Interviewer: How does a nanobody grip a mostly helical surface where greasy side chains sit beside charged ones? That is the problem posed by this site on a CV_2116 domain-containing protein from Aliamphritea.

The target sequence: MIKAQHKGFLIFAAPEELADGGKWSVRVLIQRNLNTASVSKQKYFRSKNTCDSREEAEAHSIFYALRVIDGKIPGQNTNSLFSVI

The starting nanobody: DVQLVESGGGVVQPGGSLRLSCVASGYTSSSYLMGWYRQAPGKEREKVAHIFLDLFISYADSAKGRFTISRDESKNTVYLQMNSLRPEDTAAYYCRALNLFTNESYWGQGTLVTVSS

Here is the predicted structure of the unmutated complex.
């Protein structure tokens, strides 16, 4: 699993092979980078894009995560990672 | 438009080293997956390495442990350091820029690497 960091978040590229084969989803897990032993808050984010290989989907997933964290994806953001509930 | 110019190819003996450079223009590194590909005579073009910012690097199995992809943001340049070169590394090497918004690819014209005694 590919791991990256951006602005206090951990990013794990998590593409999935689609049922038709040969295509890969753009899906990423974003986790707060907390300094405690407690469970970090995390959320999966998905783009509608697909890729022809796992490796390209991994790069796309990291790119998508950067845009989510930077507030550039309408309707998708990291606000819930700061929620108590 | 992205334009890519490769350089650094040449003739070297087995065990030698070369560093390839890909100078990009019209390029914003935060939007592009950059890579090196190669094509030997009579063979299909194959991935050698990919890089996205300082966040993602991947290598083909044939390149692991011998080749290093890197970038210099200030020069808009991506490098491929090739060490312990072998005759089977002989190929034309191409730089690729994949736009992560549009999935459009841009290719350089290639630089030739020949590894022979």

Designer: Computation supplies every structure and binding change here; none is measured. Numbering is sequential along each chain, without an antibody scheme.

Initially, the binder's CDR2 residues Phe52, Leu55 and Phe56 gather around target Ile62. In CDR3, Leu100 and Phe101 meet target Phe63, while Arg96 forms a salt bridge with target Glu56. Each mutant is compared with the incumbent, the best binder so far.

Interviewer: Can L33N+F101S be regarded as beneficial for engaging the target?

Designer: No, it is predicted to be severely detrimental. Leu33 in CDR1 rests on target Ala59, and Phe101 on target Phe63 and Arg67. With both polar, no reliable complex emerges. Lost nonpolar packing is a plausible cause, though neither substitution is isolated.

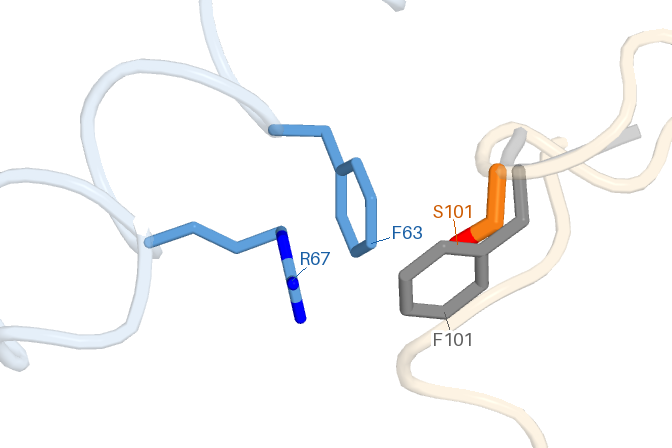
F101S beside target Phe63 and Arg67, with the old side chain gray, the new one orange and target residues blue. Throughout, dashed lines are the polar contacts of just the one model drawn; some don't hold up in repeat predictions, and the text doesn't count them.

Interviewer: Does F56Y weaken binding?

Designer: No, it strengthens predicted binding. Tyrosine keeps the ring's contacts with target Ile2, Glu58, Ala59 and Ile62, and adds hydrogen bonds to target Glu58 and the Glu55 backbone. Its hydroxyl apparently suits the polar edge of this greasy patch. This mutant becomes the incumbent.

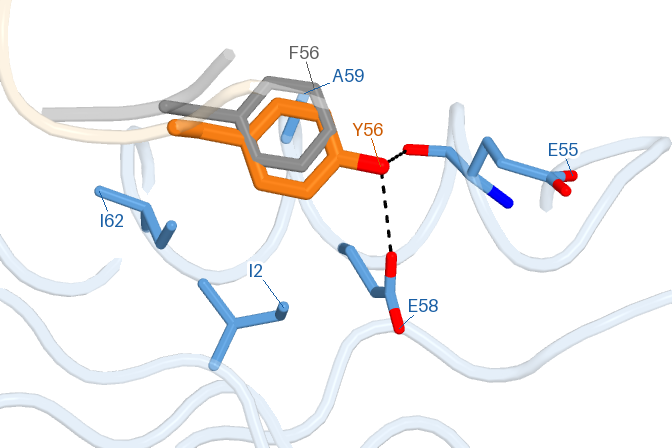
F56Y among target Ile2, Glu55, Glu58, Ala59 and Ile62.

Interviewer: If we introduce L98A+L100A, should we expect improvement?

Designer: No, expect a steep decline. In CDR3, Leu98 leans on target Glu56, and Leu100 on target His60 and Phe63. The mutant has no dependable placement, perhaps because two methyl groups cannot fill the vacated space.

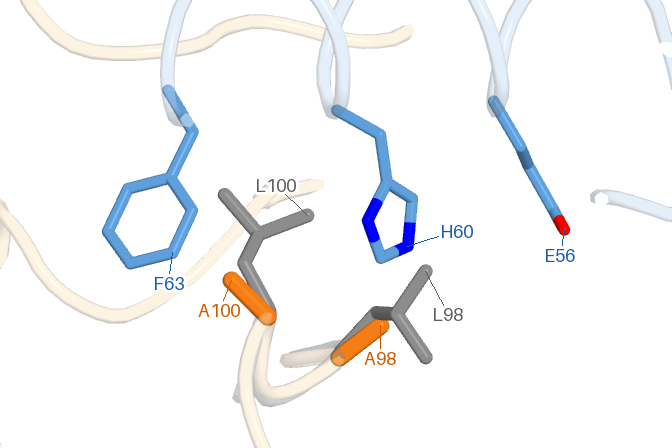
L98A+L100A overlaid on the earlier pose, near target Glu56, His60 and Phe63.

Interviewer: Can Y56D+F101V be considered beneficial?

Designer: No, it is predicted to be inconsequential. Asp56 still touches target Ala59 and Ile62, but loses the hydrogen bonds and sits near the like-charged target Glu58. Val101 keeps target Phe63 and loses Arg67. Binder His50 and Ser58 gain contact with target Glu55, while binder Lys47 loses its salt bridge there. These contacts don't readily explain a tie, and the incumbent stays.

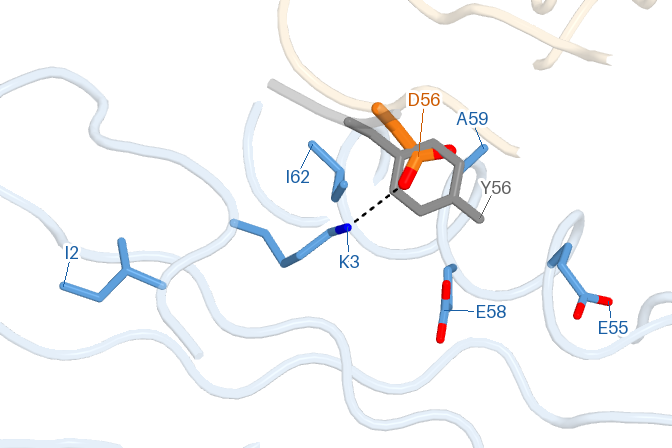
Y56D near target Glu55, Glu58, Ala59 and Ile62.

Interviewer: Does S30G+F101L weaken binding?

Designer: No, the prediction is stronger binding. Leu101 covers target Phe63 and Arg67, as phenylalanine did. In CDR1, Gly30 gives up serine's marginal contact with Phe63, while neighbouring Ser31 settles against that ring. The loops may fit around it better, though the credit belongs to the pair. Both join Tyr56 in the incumbent.

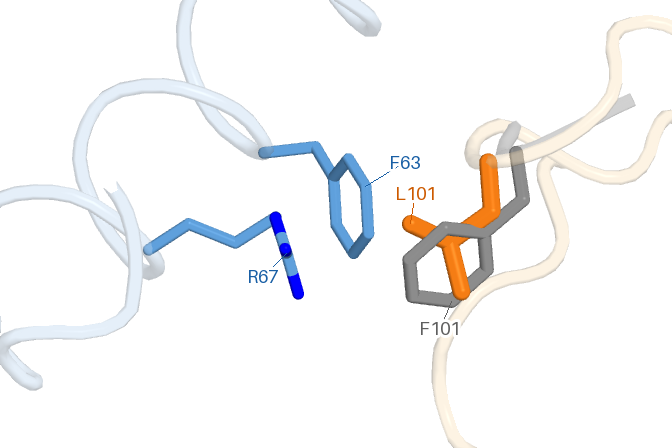
F101L beside target Phe63 and Arg67.

Interviewer: With Y56R, should we expect improvement?

Designer: No, expect a large decline. Despite the nearby target glutamates, arginine retains only the contact with target Ile2 and neither hydrogen bond. Binder Leu55 also loses target Leu66. The long, charged side chain seems unable to occupy the ring's place.

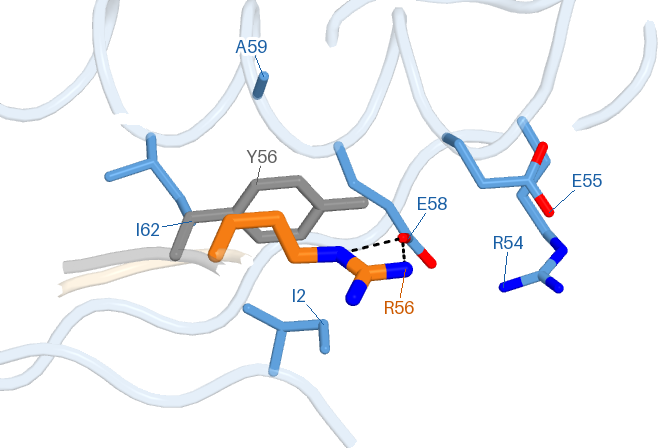
Y56R near target Ile2, Arg54, Glu55, Glu58 and Ile62.

Interviewer: Can Y56W+L100Y be regarded as beneficial?

Designer: No, it is predicted to be very detrimental. Tryptophan removes the hydroxyl serving target Glu55 and Glu58, while tyrosine puts a polar-tipped ring where leucine meets target His60 and Phe63. No trustworthy complex results, so I cannot say which fits poorly.

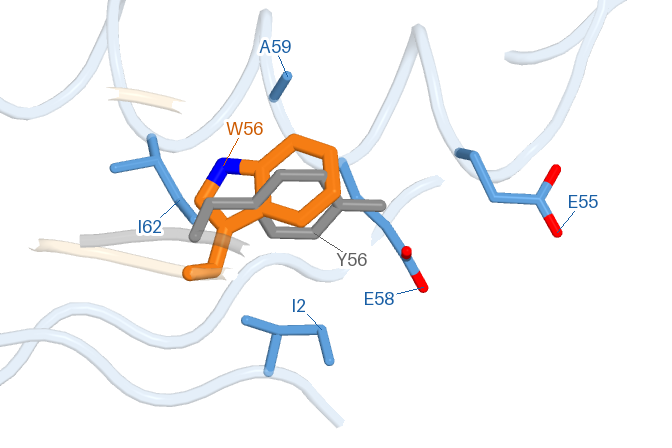
Y56W overlaid on the earlier pose, near target Ile2, Glu58 and Ile62.

Interviewer: Does L55Y+Y56Q weaken binding?

Designer: Yes, in the prediction it does. Tyr55 keeps leucine's contacts with target Ala4, Ile62 and Leu66. Gln56 preserves both hydrogen bonds but no longer packs against target Glu58 or Ala59. Those bonds evidently don't guarantee a good fit; the lost ring or the bulk at 55 could be responsible.

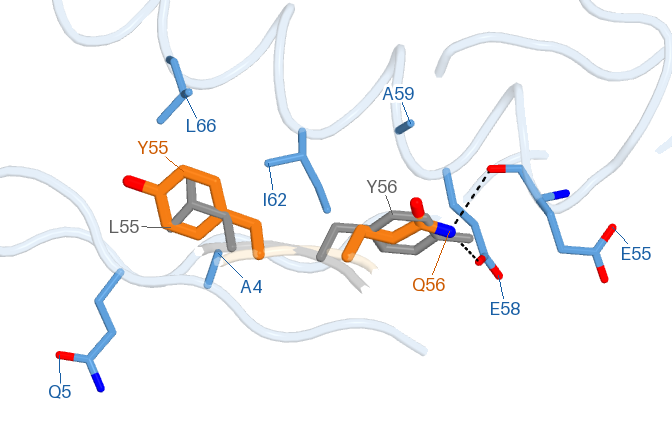
L55Y+Y56Q near target Ala4, Glu55, Glu58, Ile62 and Leu66.

Interviewer: If we introduce L100I, should the binder improve?

Designer: No, expect a sharp decline. Leucine lies against target His60 and Phe63, whereas its isomer yields no credible docking. Isoleucine is similarly greasy but branches nearer the backbone, so shape probably matters here.

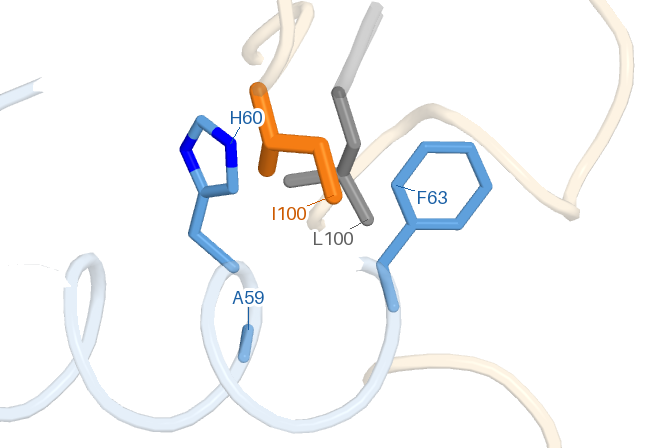
L100I beside target Ala59, His60 and Phe63.

Interviewer: Can Y56F+L98I be counted as beneficial?

Designer: No, it is predicted to be detrimental. Phe56 keeps the ring packing without the hydrogen bonds, consistent with the earlier preference for tyrosine. Ile98 also lets go of target Glu56, and binder Arg96 loses its salt bridge there. A new hydrogen bond from binder His50 to target Glu55 apparently cannot compensate.

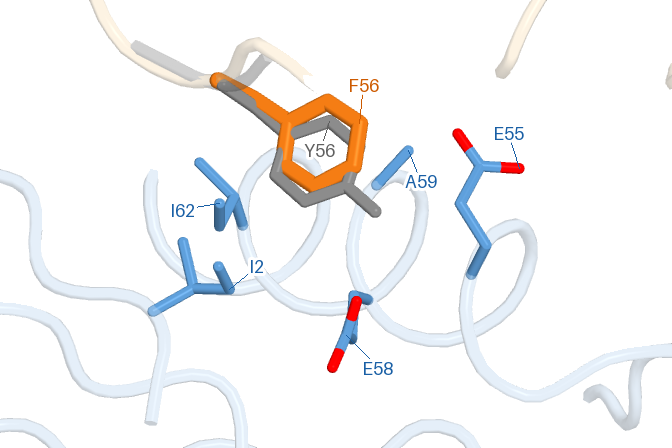
Y56F among target Ile2, Glu55, Glu58, Ala59 and Ile62.

Interviewer: Does L55D weaken binding?

Designer: Yes, greatly, by prediction. Leucine nestles among target Ala4, Ile62 and Leu66; aspartate holds none of them, presumably because burying its charge is costly. Binder Phe52 also loses target Leu66, and binder Tyr56 loses both hydrogen bonds.

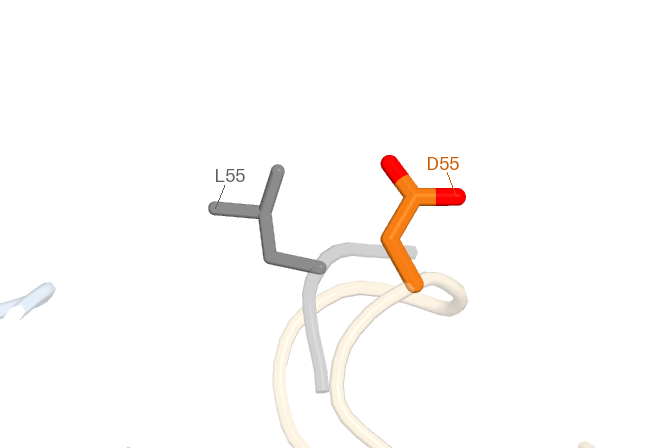
L55D with the old binder overlaid on the new pose and no target residue close enough to draw.

Interviewer: Should we expect improvement from S31K+L55N?

Designer: No, expect a major decline. Lys31 still touches target Phe63, but Asn55 leaves the greasy patch, and binder Phe52 again loses target Leu66. Lysine may contribute, but the resemblance to aspartate suggests that even a neutral polar group suits position 55 poorly.

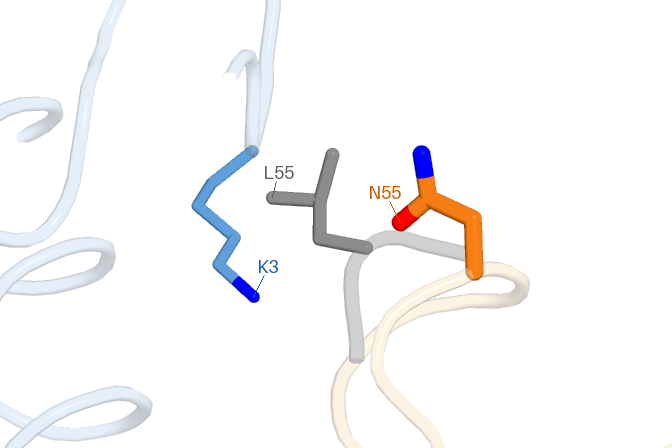
L55N near target Lys3, with the old binder overlaid on the new pose.

Interviewer: Can S31N+L100P be regarded as beneficial?

Designer: No, it is predicted to be highly detrimental. Both original residues touch target Phe63, and the mutant's placement is unreliable. Proline shortens the side chain's reach and constrains the CDR3 backbone, making it a suspect, though asparagine isn't cleared.

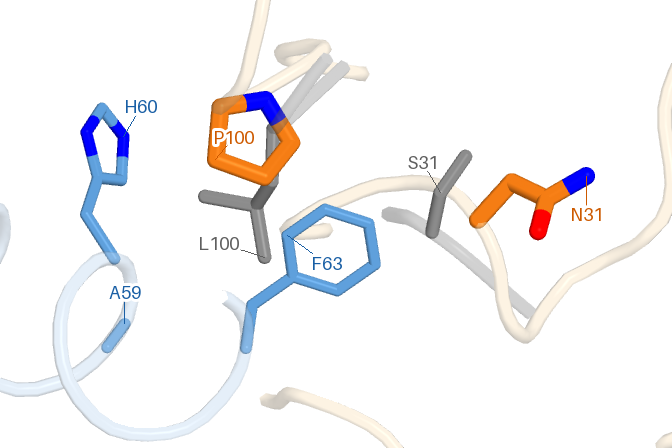
S31N+L100P near target Ala59, His60 and Phe63.

Interviewer: Does L100S+L101F weaken binding?

Designer: Yes, predicted binding falls steeply, with no convincing complex. Phe101 was compatible with docking in earlier designs, so I mainly suspect Ser100, which is small and polar where leucine covered target His60 and Phe63.

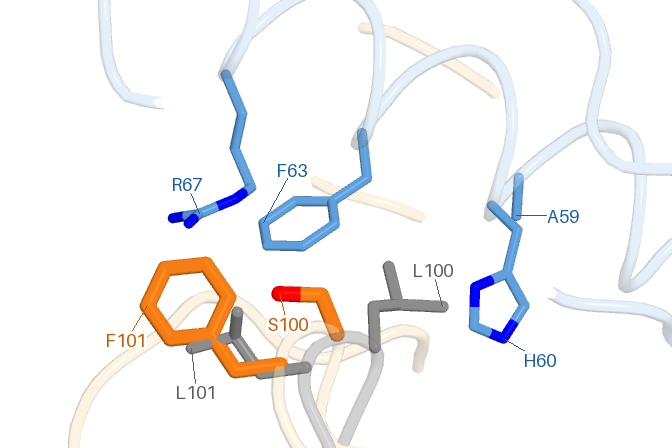
L100S+L101F overlaid on the earlier pose, near target His60, Phe63 and Arg67.

Interviewer: If we introduce S31R+L98N, should we expect improvement?

Designer: No, expect no meaningful change. Arg31 only grazes target Phe63, while Asn98 trades packing on target Glu56 for a hydrogen bond to target His60. Binder Leu100 also reaches target Ala59. Gains may balance losses, and the incumbent remains.

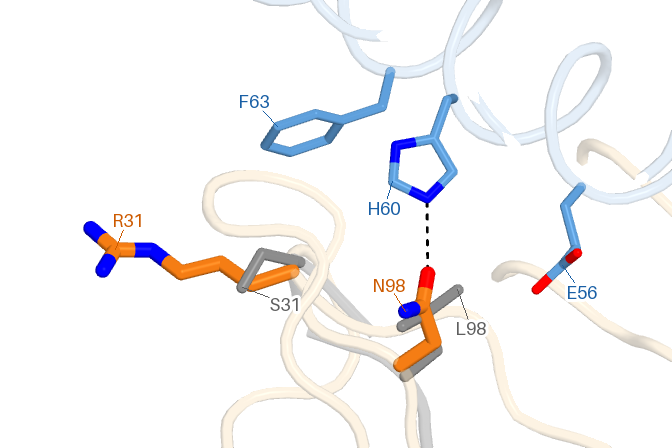
S31R+L98N near target Glu56, His60 and Phe63.

Interviewer: Can L100I+N103Q be considered beneficial?

Designer: No, it is predicted to be strongly detrimental. Ile100 does contact target His60 and Phe63 here, while Gln103 in CDR3 hydrogen-bonds to the target Thr50 backbone instead of His60. The contacts hardly explain so large a drop, but isoleucine also fares badly alone.

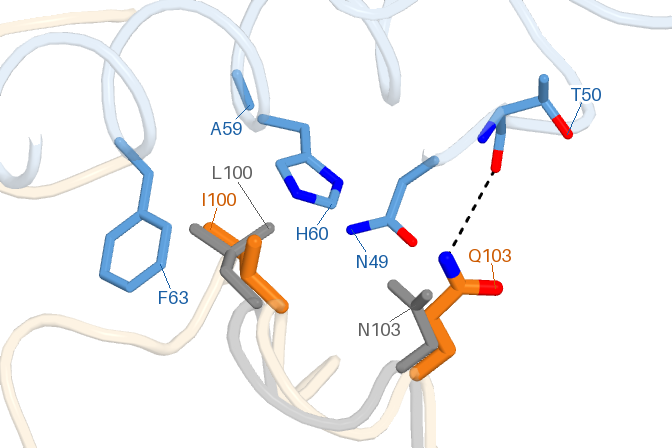
L100I+N103Q near target Thr50, His60 and Phe63.

Interviewer: Does H50M+L100F weaken binding?

Designer: No, it is predicted to strengthen it. His50 in CDR2 only skims target Glu55 and Glu56, whereas flexible methionine packs against both. Phe100 keeps target His60 and Phe63 and adds Ala59. Binder Tyr56 and Ser58 also pack against target Glu55. Fuller coverage seems to outweigh the lost hydrogen bond from binder Asn103 to target His60. Both substitutions enter the incumbent.

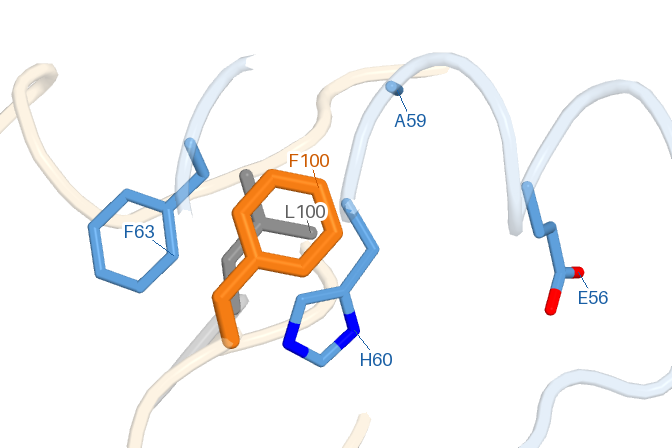
L100F beside target Glu56, Ala59, His60 and Phe63.

Interviewer: With S58N+F100L, should the binder improve?

Designer: No, expect little difference. Asn58 in CDR2 touches target Glu55, as serine does. Leu100 gives up target Ala59, but binder Asn103 regains its hydrogen bond. This hints that Met50 matters to the preceding gain, although Asn58 clouds the comparison. The incumbent stands.

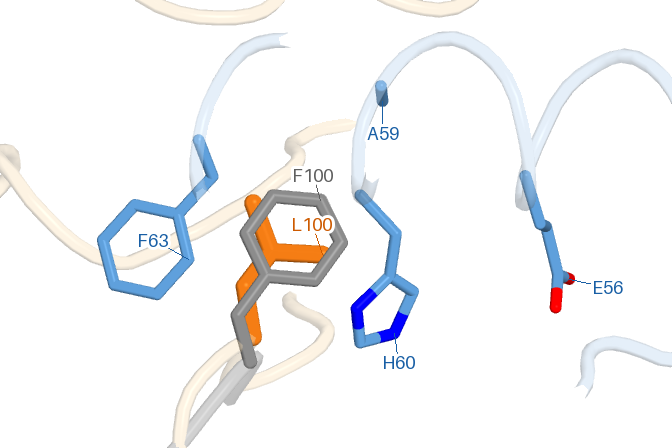
F100L beside target Glu56, Ala59, His60 and Phe63.

Interviewer: Can G30S+S58N be regarded as beneficial?

Designer: No, it is predicted to be inconsequential. Position 30 brushes target Phe63 with either residue, and Asn58 stays against target Glu55. Binder Ser31, Met50 and Tyr56 each shed a contact at no evident cost. Glycine therefore looks dispensable, and neither substitution is kept.

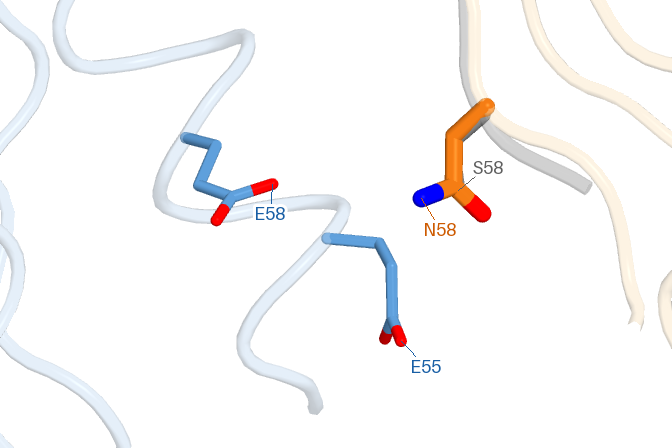
S58N beside target Glu55 and Glu58.

Interviewer: Which design comes out best overall?

Designer: The one carrying S30G+H50M+F56Y+L100F+F101L. It is predicted to bind far better than the starting nanobody, with a confidently modelled interface.

Its sequence: DVQLVESGGGVVQPGGSLRLSCVASGYTSGSYLMGWYRQAPGKEREKVAMIFLDLYISYADSAKGRFTISRDESKNTVYLQMNSLRPEDTAAYYCRALNFLTNESYWGQGTLVTVSS

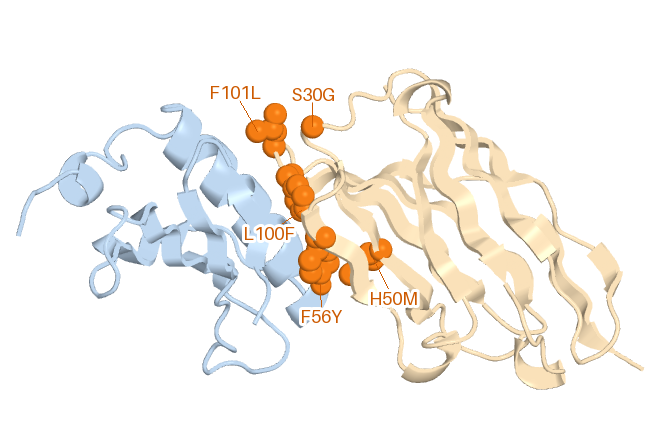
The whole final complex, with the target pale blue, the binder pale orange and side chains that differ from the start as orange spheres.

Interviewer: What does this target want from a binder?

Designer: The predictions favor nonpolar coverage of its helical face, with polar partners at the edges. In the binder, Phe52 and Leu55 cover target Ile62 and Leu66. Tyrosine is favored at 56, where it combines packing with hydrogen bonds to target Glu58 and the Glu55 backbone. Phenylalanine or leucine at 100, beside leucine at 101, covers target Phe63.

Around that core, binder Leu33 meets target Ala59, Met50 lies along target Glu55 and Glu56, and Lys47 and Arg96 form salt bridges with those two glutamates. Binder positions 30 and 58 look more forgiving.

The predictions argue against aspartate at 55, arginine at 56 and isoleucine at 100. Asparagine at 55 and alanine, serine, proline or tyrosine at 100 also look risky, though they appear only alongside other substitutions. Neither an opposite charge nor a similar greasiness seems sufficient unless the shape fits.